Q: What surface does this nanobody cover on its target, a DUF4136 domain-containing protein from Chlorobiaceae?

Target: MPGGWTTFRSLSDSDQAVFREATSQLLGVKYEPLLVRTQVVAGMNYEYYCLAKVVAPKSTWYPVLVQIFKPLQGKAVVKQIIR

Starting nanobody: QVQLVETGGGLVQTGGSLRLSCKASGRTSDIFAMGWFRQAPGKERDFVAKIYVLFDVTTYADSVKGRFTISRDNASNMVYLLMNNLKPEDTAVYYCAAEDLDGIPYDDKNRQNYWGQGTQVTVSS

Co-folded model of the target and the binder:
Amino acid sequence: MPGGWTTFRSLSDSDQAVFREATSQLLGVKYEPLLVRTQVVAGMNYEYYCLAKVVAPKSTWYPVLVQIFKPLQGKAVVKQIIR
Amino acid sequence: QVQLVETGGGLVQTGGSLRLSCKASGRTSDIFAMGWFRQAPGKERDFVAKIYVLFDVTTYADSVKGRFTISRDNASNMVYLLMNNLKPEDTAVYYCAAEDLDGIPYDDKNRQNYWGQGTQVTVSS
């Protein structure tokens, strides 16, 4: 379905690469993406269902949604993190 | 510390429907996902469906997509598997499972898994 969101699925190698590209500059929180869905735009929107953990003693994992936009040209960027 | 109790199994004819229920009790506050697995005689345990508690995200095995629906009642810690258009190959013991994140070491991505005792589903022709 053009312009619609897919269902959530496991990450491909390219999905993992986009996630690392967009999140590589984030510090202090470890993100483990578990599932992804995508939407075709002028580029691609990605929404990752993730576990997140603050890099600190006694921290625990918690779920978040990480929304990323990958333009046709340029670096993927995080648009929003929803907790 | 989490206990899971399945109900709703039984004998049903091909094309029929059943709804399985799973009640979670105990230390349920850290459960982040619940799901269903099944094991047919002589086969390994197979994934059926999973629901993640935040945003109720669902995933399904390809063999059940369009026929089975997983849902959750957050207030009661209940998870349901509605099984429609059942086939003889759906015959199995169905297990409820839960995952939590409490106490996971920093370098360990795995979650504690809790399992029910299983409920038999038999689909006759």

A: It covers a largely hydrophobic face of strands and nearby loops, including the target's Phe8, Leu34, Leu35, Tyr49, Leu51, Trp61, Pro63, Leu65 and Ile82. Numbering runs sequentially along each chain, without an antibody scheme. All structures and binding effects here are computed, and none has been tested experimentally.

Q: What does the nanobody change Asp30Ser do in CDR1?

A: It is expected to help, and becomes the baseline. Neither residue steadily touches the target, but the binder's Val53 gains a backbone hydrogen bond to target Tyr49, so the benefit may be indirect.

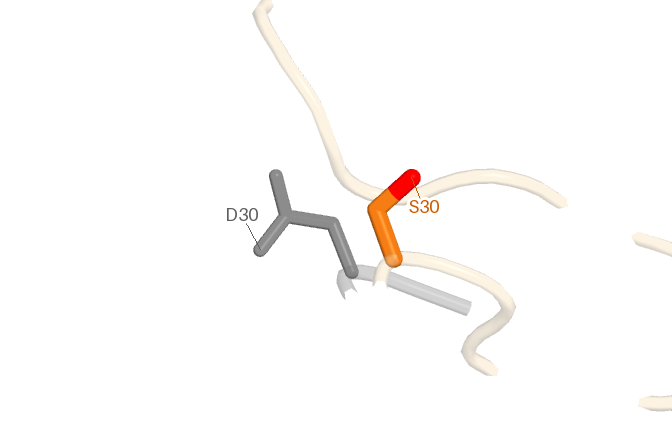
Asp30Ser, with the old side chain gray and the new orange; target residues, blue in these close-ups, are too distant to appear. Dashes in these pictures mark polar contacts in a single prediction; the description keeps to bonds found in a majority of the models.

Q: What about Tyr52Phe in CDR2, with Leu101Phe, Pro105Asp and Tyr106Arg in CDR3?

A: Together they are expected to hurt. Phe52 keeps the old contacts, and Phe101 trades target Leu51 for Trp61. However, positions 105 and 106 release target Trp61 and Leu34, and Val53's hydrogen bond disappears. No single change can be blamed.

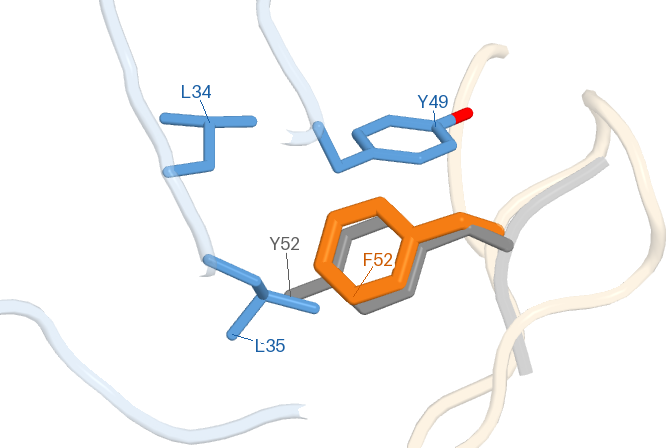
Tyr52Phe beside target Leu34, Leu35 and Tyr49.

Q: And Tyr52Lys, Phe55Leu, Val57Ser and Pro105Glu?

A: This design is expected to hurt badly, and yields no reliable bound structure. The original CDR2 residues cover target Phe8, Leu35, Tyr49 and Leu65, a greasy surface that smaller or charged replacements probably suit poorly.

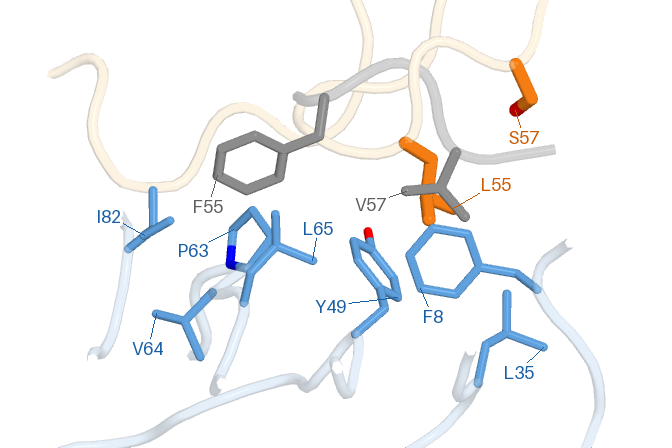
Phe55Leu and Val57Ser near target Phe8, Tyr49 and Leu65.

Q: How does Phe55His fare alone?

A: It should hurt predicted binding. Phe55 lies against the target's Tyr49, Val64, Leu65, Ile82 and Arg83, whereas histidine keeps only Leu65. Its smaller, more polar ring seems a poorer match for this patch.

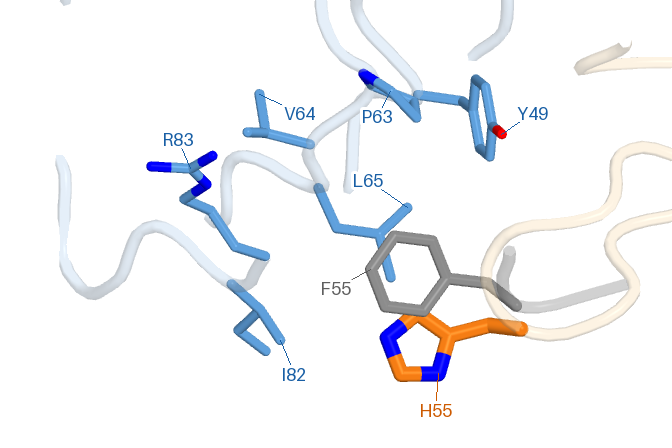
Phe55His among target Tyr49, Val64, Leu65, Ile82 and Arg83.

Q: What happens with Tyr52Met?

A: Expect it to hurt severely. Tyrosine rests on target Leu35 and Tyr49, while with methionine the complex cannot be modeled with confidence. Hydrophobicity alone is apparently not enough here.

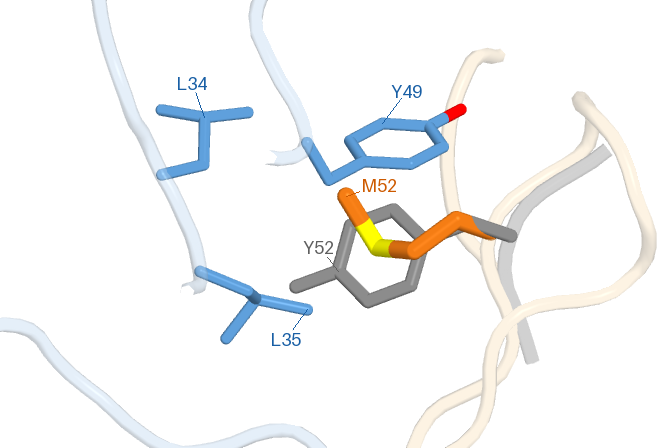
Tyr52Met near target Leu34, Leu35 and Tyr49.

Q: And Phe32Val, in CDR1?

A: This too is expected to hurt greatly, leaving the binder's placement uncertain. Phe32 spans the target's Leu34, Tyr49 and Leu51, and valine is probably too short to do so.

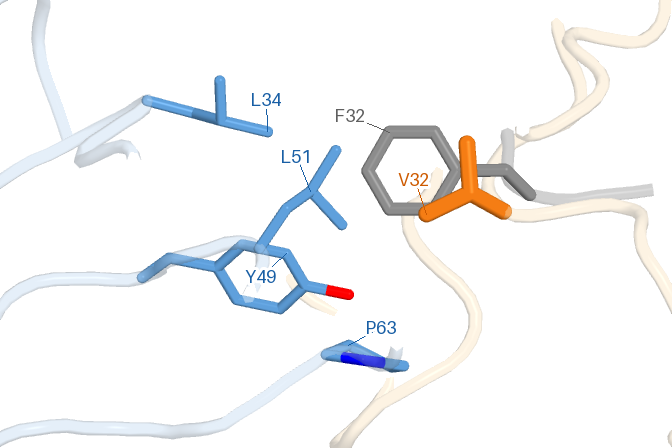
Phe32Val beside target Leu34, Tyr49, Leu51 and Pro63.

Q: What of Val53Leu, Phe55Ile, Val57Trp and Pro105Val?

A: The combination is expected to hurt heavily, and no dependable pose emerges. All the replacements are hydrophobic, but they reshape residues that meet target Phe8, Tyr49, Trp61 and Leu65, suggesting that fit matters too.

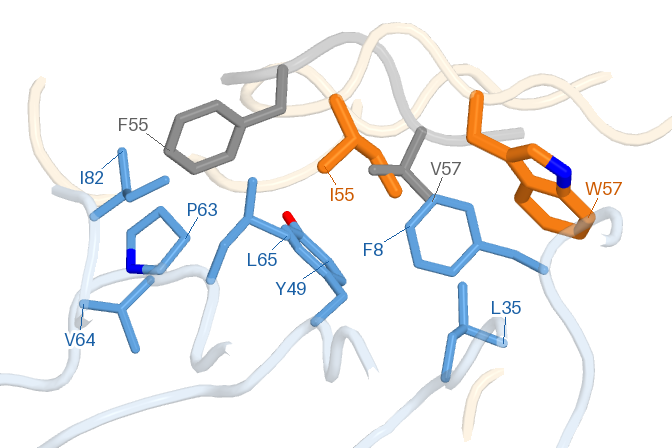
Phe55Ile and Val57Trp near target Phe8, Tyr49 and Leu65.

Q: How about Phe55Tyr, Thr59Ile, Leu101Ile and Tyr106Glu?

A: They are expected to hurt. Tyr55 retains only target Leu65, Ile59 merely grazes Phe8 and Leu35, and Glu106 gives up Leu34. Ile101 shifts from target Leu51 to Trp61 and Tyr62. The losses plausibly outweigh that new packing.

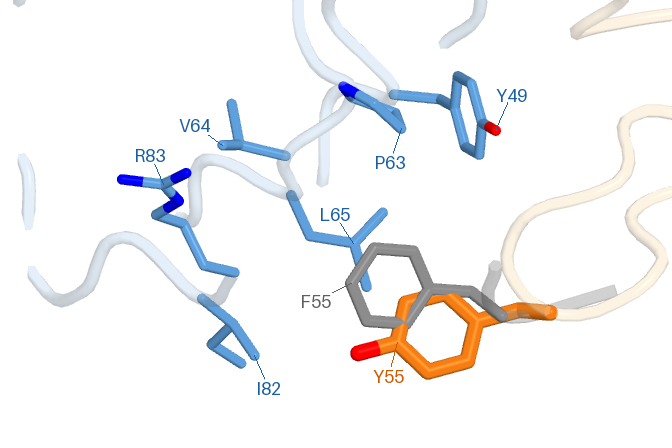
Phe55Tyr among target Tyr49, Val64, Leu65 and Ile82.

Q: And Phe32Leu, Tyr52Arg, Phe55Glu and Leu101Val?

A: These are expected to hurt sharply, with no trustworthy complex. The design removes the rings surrounding target Tyr49 and brings charges to a mostly nonpolar surface, either of which could contribute.

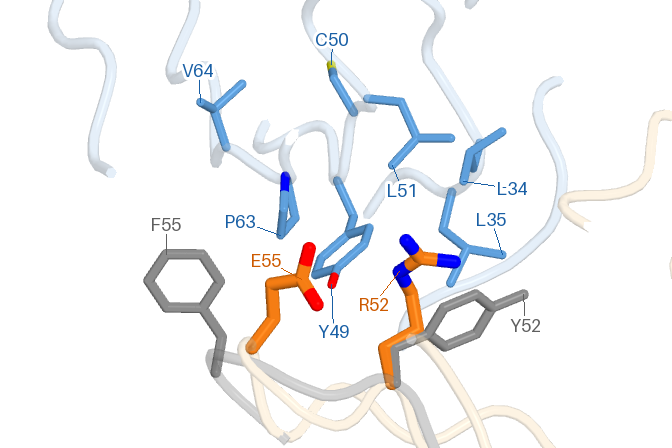
Phe55Glu and Tyr52Arg, laid onto the baseline pose, near target Leu35, Tyr49 and Val64.

Q: What do Val53Pro and Pro105His do?

A: The pair is expected to hurt. Position 53 loses its hydrogen bond to target Tyr49, perhaps because proline has no backbone NH and restricts the loop. His105 also abandons proline's contact with target Trp61.

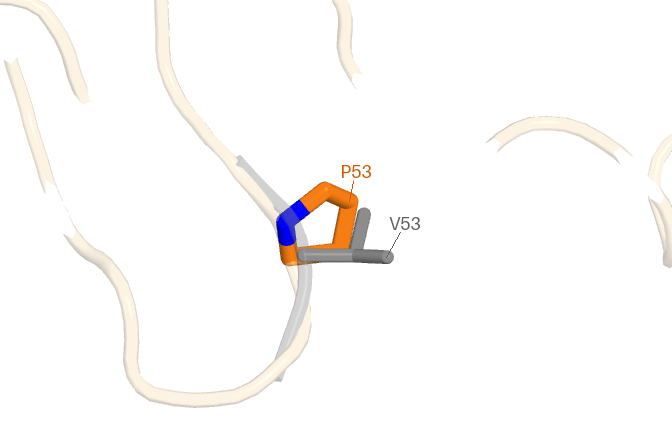
Val53Pro, with no target residue near enough to draw.

Q: What about Leu54Lys in CDR2 and Ile104Phe in CDR3?

A: This design is expected to help, and is the new baseline. Lys54 touches target Pro63 as leucine did. Ile104 had no stable contact, but Phe104 reaches the target's Glu32, Leu34, Leu51 and Trp61, with a backbone hydrogen bond to Trp61. That added coverage is the likely reason, though neither change is assessed alone.

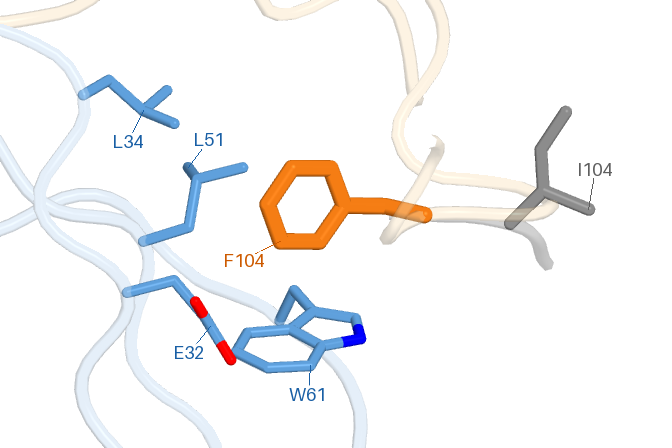
Ile104Phe beside target Glu32, Leu34, Leu51 and Trp61.

Q: And Phe55Tyr with Phe104Tyr?

A: Adding these hydroxyls is expected to hurt. Tyr55 gains a hydrogen bond to the backbone of target Ile82, but stops packing against Pro63, Ile82 and Arg83. Tyr104 keeps the backbone bond to target Trp61, yet its packing shrinks to Leu51. The new bond seems not to repay the lost coverage.

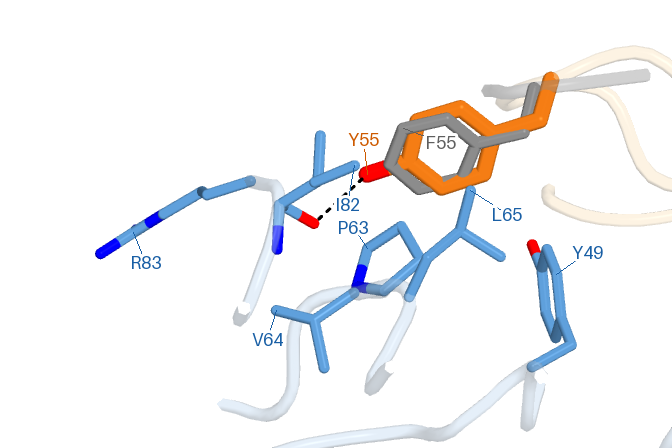
Phe55Tyr near target Pro63, Leu65, Ile82 and Arg83.

Q: How do Tyr52Asp, Leu101Ile, Pro105Asp and Tyr106Glu fare?

A: They are expected to help, and all carry forward into the baseline. Ile101 adds target Tyr62 to Leu51 and Trp61. Glu106, replacing a tyrosine that had lost contact, forms a salt bridge with target Lys30, although it sits near the like-charged Glu32. The binder's Lys109 now pairs with that glutamate.

Asp52 keeps target Tyr49 but releases Leu35, Asp105 leaves Trp61, and the backbone hydrogen bonds of binder Val53 and Phe104 vanish. The charge pairs and packing may outweigh these losses. Ile101, Asp105 and Glu106 each appeared in a poorer design earlier, so context seems to matter.

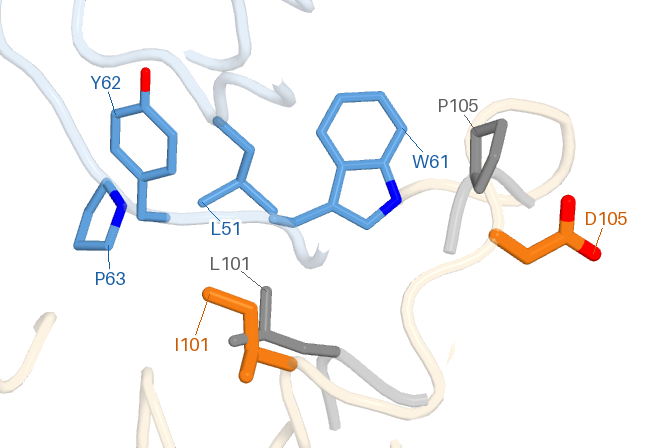
Leu101Ile and Pro105Asp near target Leu51, Trp61, Tyr62 and Pro63.

Q: What about Ile101His and Phe104Trp?

A: Expect them to hurt. Trp104 has the same partners as phenylalanine, but His101 exchanges target Leu51, Trp61 and Tyr62 for Thr60. That lost hydrophobic packing is the likelier cause.

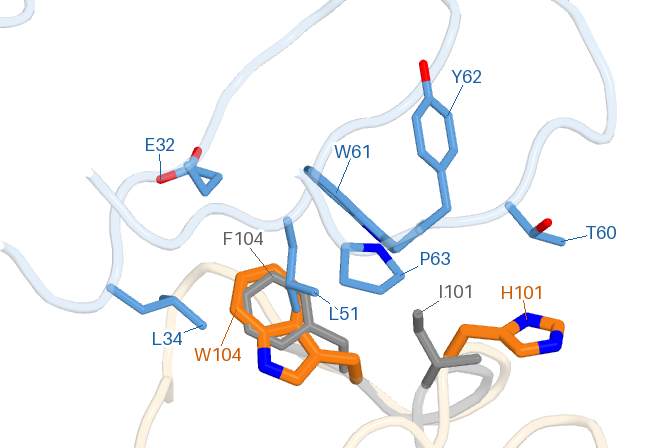
Phe104Trp and Ile101His near target Leu51, Thr60, Trp61 and Tyr62.

Q: And Phe32Ile, Asp52Phe, Lys54Phe and Phe104Ala?

A: This set is expected to hurt considerably, and gives no convincing pose. It removes both rings lying on target Leu51, and the new CDR2 rings apparently cannot compensate.

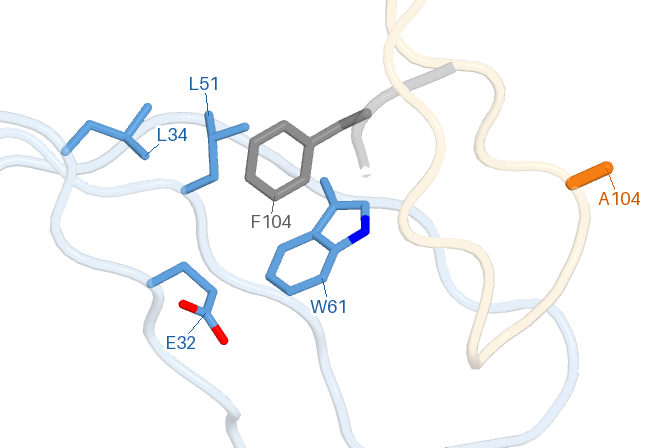
Phe104Ala, laid onto the baseline pose, beside target Glu32, Leu34, Leu51 and Trp61.

Q: What does Phe55Ile do by itself?

A: Even alone, it is expected to hurt badly, with no reliable placement. The flat ring covers target Tyr49, Pro63, Val64, Leu65 and Ile82, which a shorter, branched side chain probably cannot match.

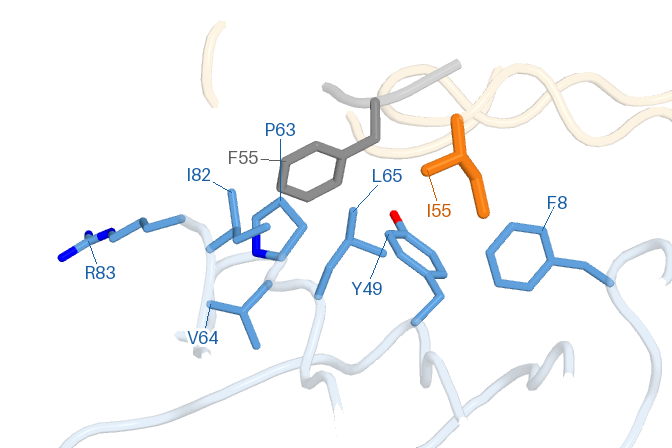
Phe55Ile among target Tyr49, Pro63, Val64, Leu65 and Ile82.

Q: How about Phe32Leu, Asp52Asn, Lys54Arg and Ile101Leu?

A: Though chemically modest, they are expected to hurt greatly. Leu32 still meets target Leu51, but Asn52 moves to Leu35, Arg54 moves to Tyr49, and Leu101 drops Tyr62. The binder's unchanged Phe55 leaves target Pro63, Val64 and Leu65 for Phe8 and Leu35, suggesting that CDR2 slips out of position.

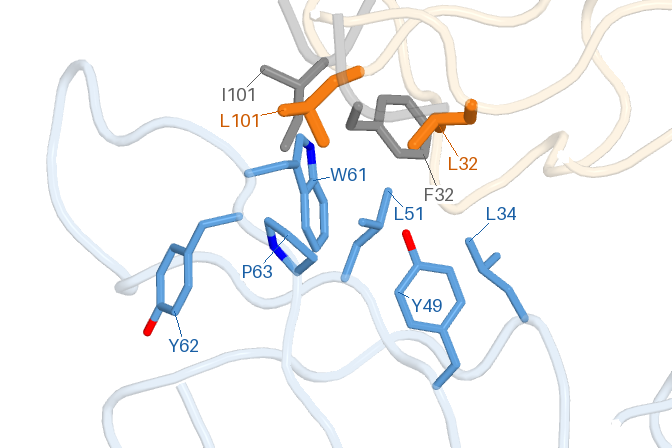
Ile101Leu and Phe32Leu near target Leu51, Trp61 and Tyr62.

Q: And Phe55Leu with Phe104Val?

A: The pair is expected to hurt severely, and the pose becomes uncertain. Smaller side chains probably leave both the target's Leu65 patch and its Leu51 and Trp61 patch underfilled.

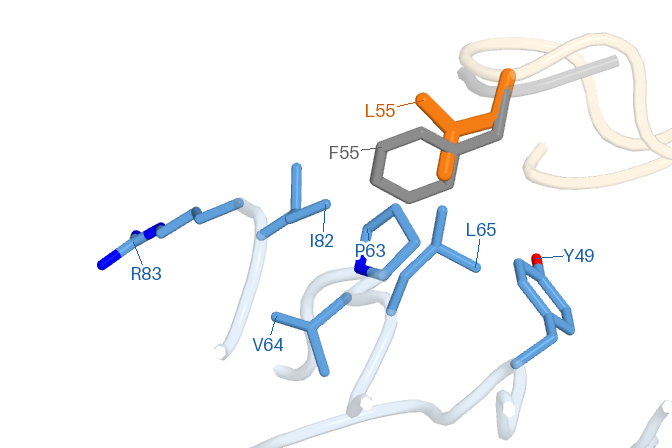
Phe55Leu, laid onto the baseline pose, near target Tyr49, Leu65 and Ile82.

Q: Which design is best overall?

A: The one carrying Asp30Ser, Tyr52Asp, Leu54Lys, Leu101Ile, Ile104Phe, Pro105Asp and Tyr106Glu. It is predicted to bind far better than the start, with a confidently modeled interface.

Final nanobody: QVQLVETGGGLVQTGGSLRLSCKASGRTSSIFAMGWFRQAPGKERDFVAKIDVKFDVTTYADSVKGRFTISRDNASNMVYLLMNNLKPEDTAVYYCAAEDIDGFDEDDKNRQNYWGQGTQVTVSS

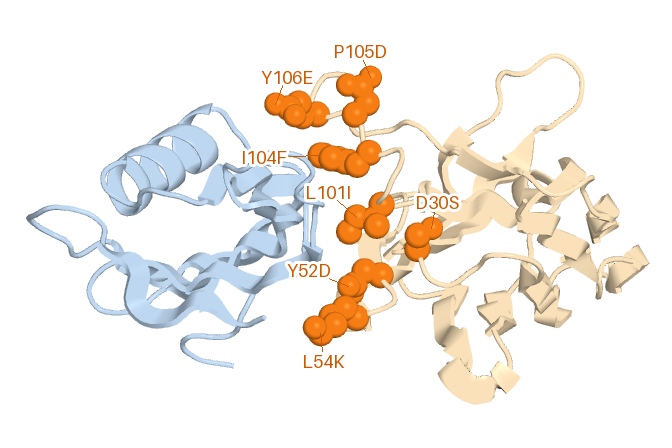
The final complex, with the target pale blue, the binder pale orange and changed side chains as orange spheres.

Q: What does this target want from a binder?

A: The predictions favor phenylalanine at binder position 55, over target Tyr49, Pro63, Val64, Leu65 and Ile82; every design replacing it fares worse. They also favor Phe32, Ile101 and Phe104 around target Leu51, with the latter two reaching Trp61. The binder's Val57 and Thr59 cover target Phe8, while Asp52 and Lys54 are accommodated beside Tyr49 and Pro63. Complementary charges suit the edge, where binder Glu106 and Lys109 meet target Lys30 and Glu32.

The models argue against shrinking those phenylalanines, putting polar rings at 55 or 101, placing methionine at 52, and giving up broad packing for a hydrogen bond.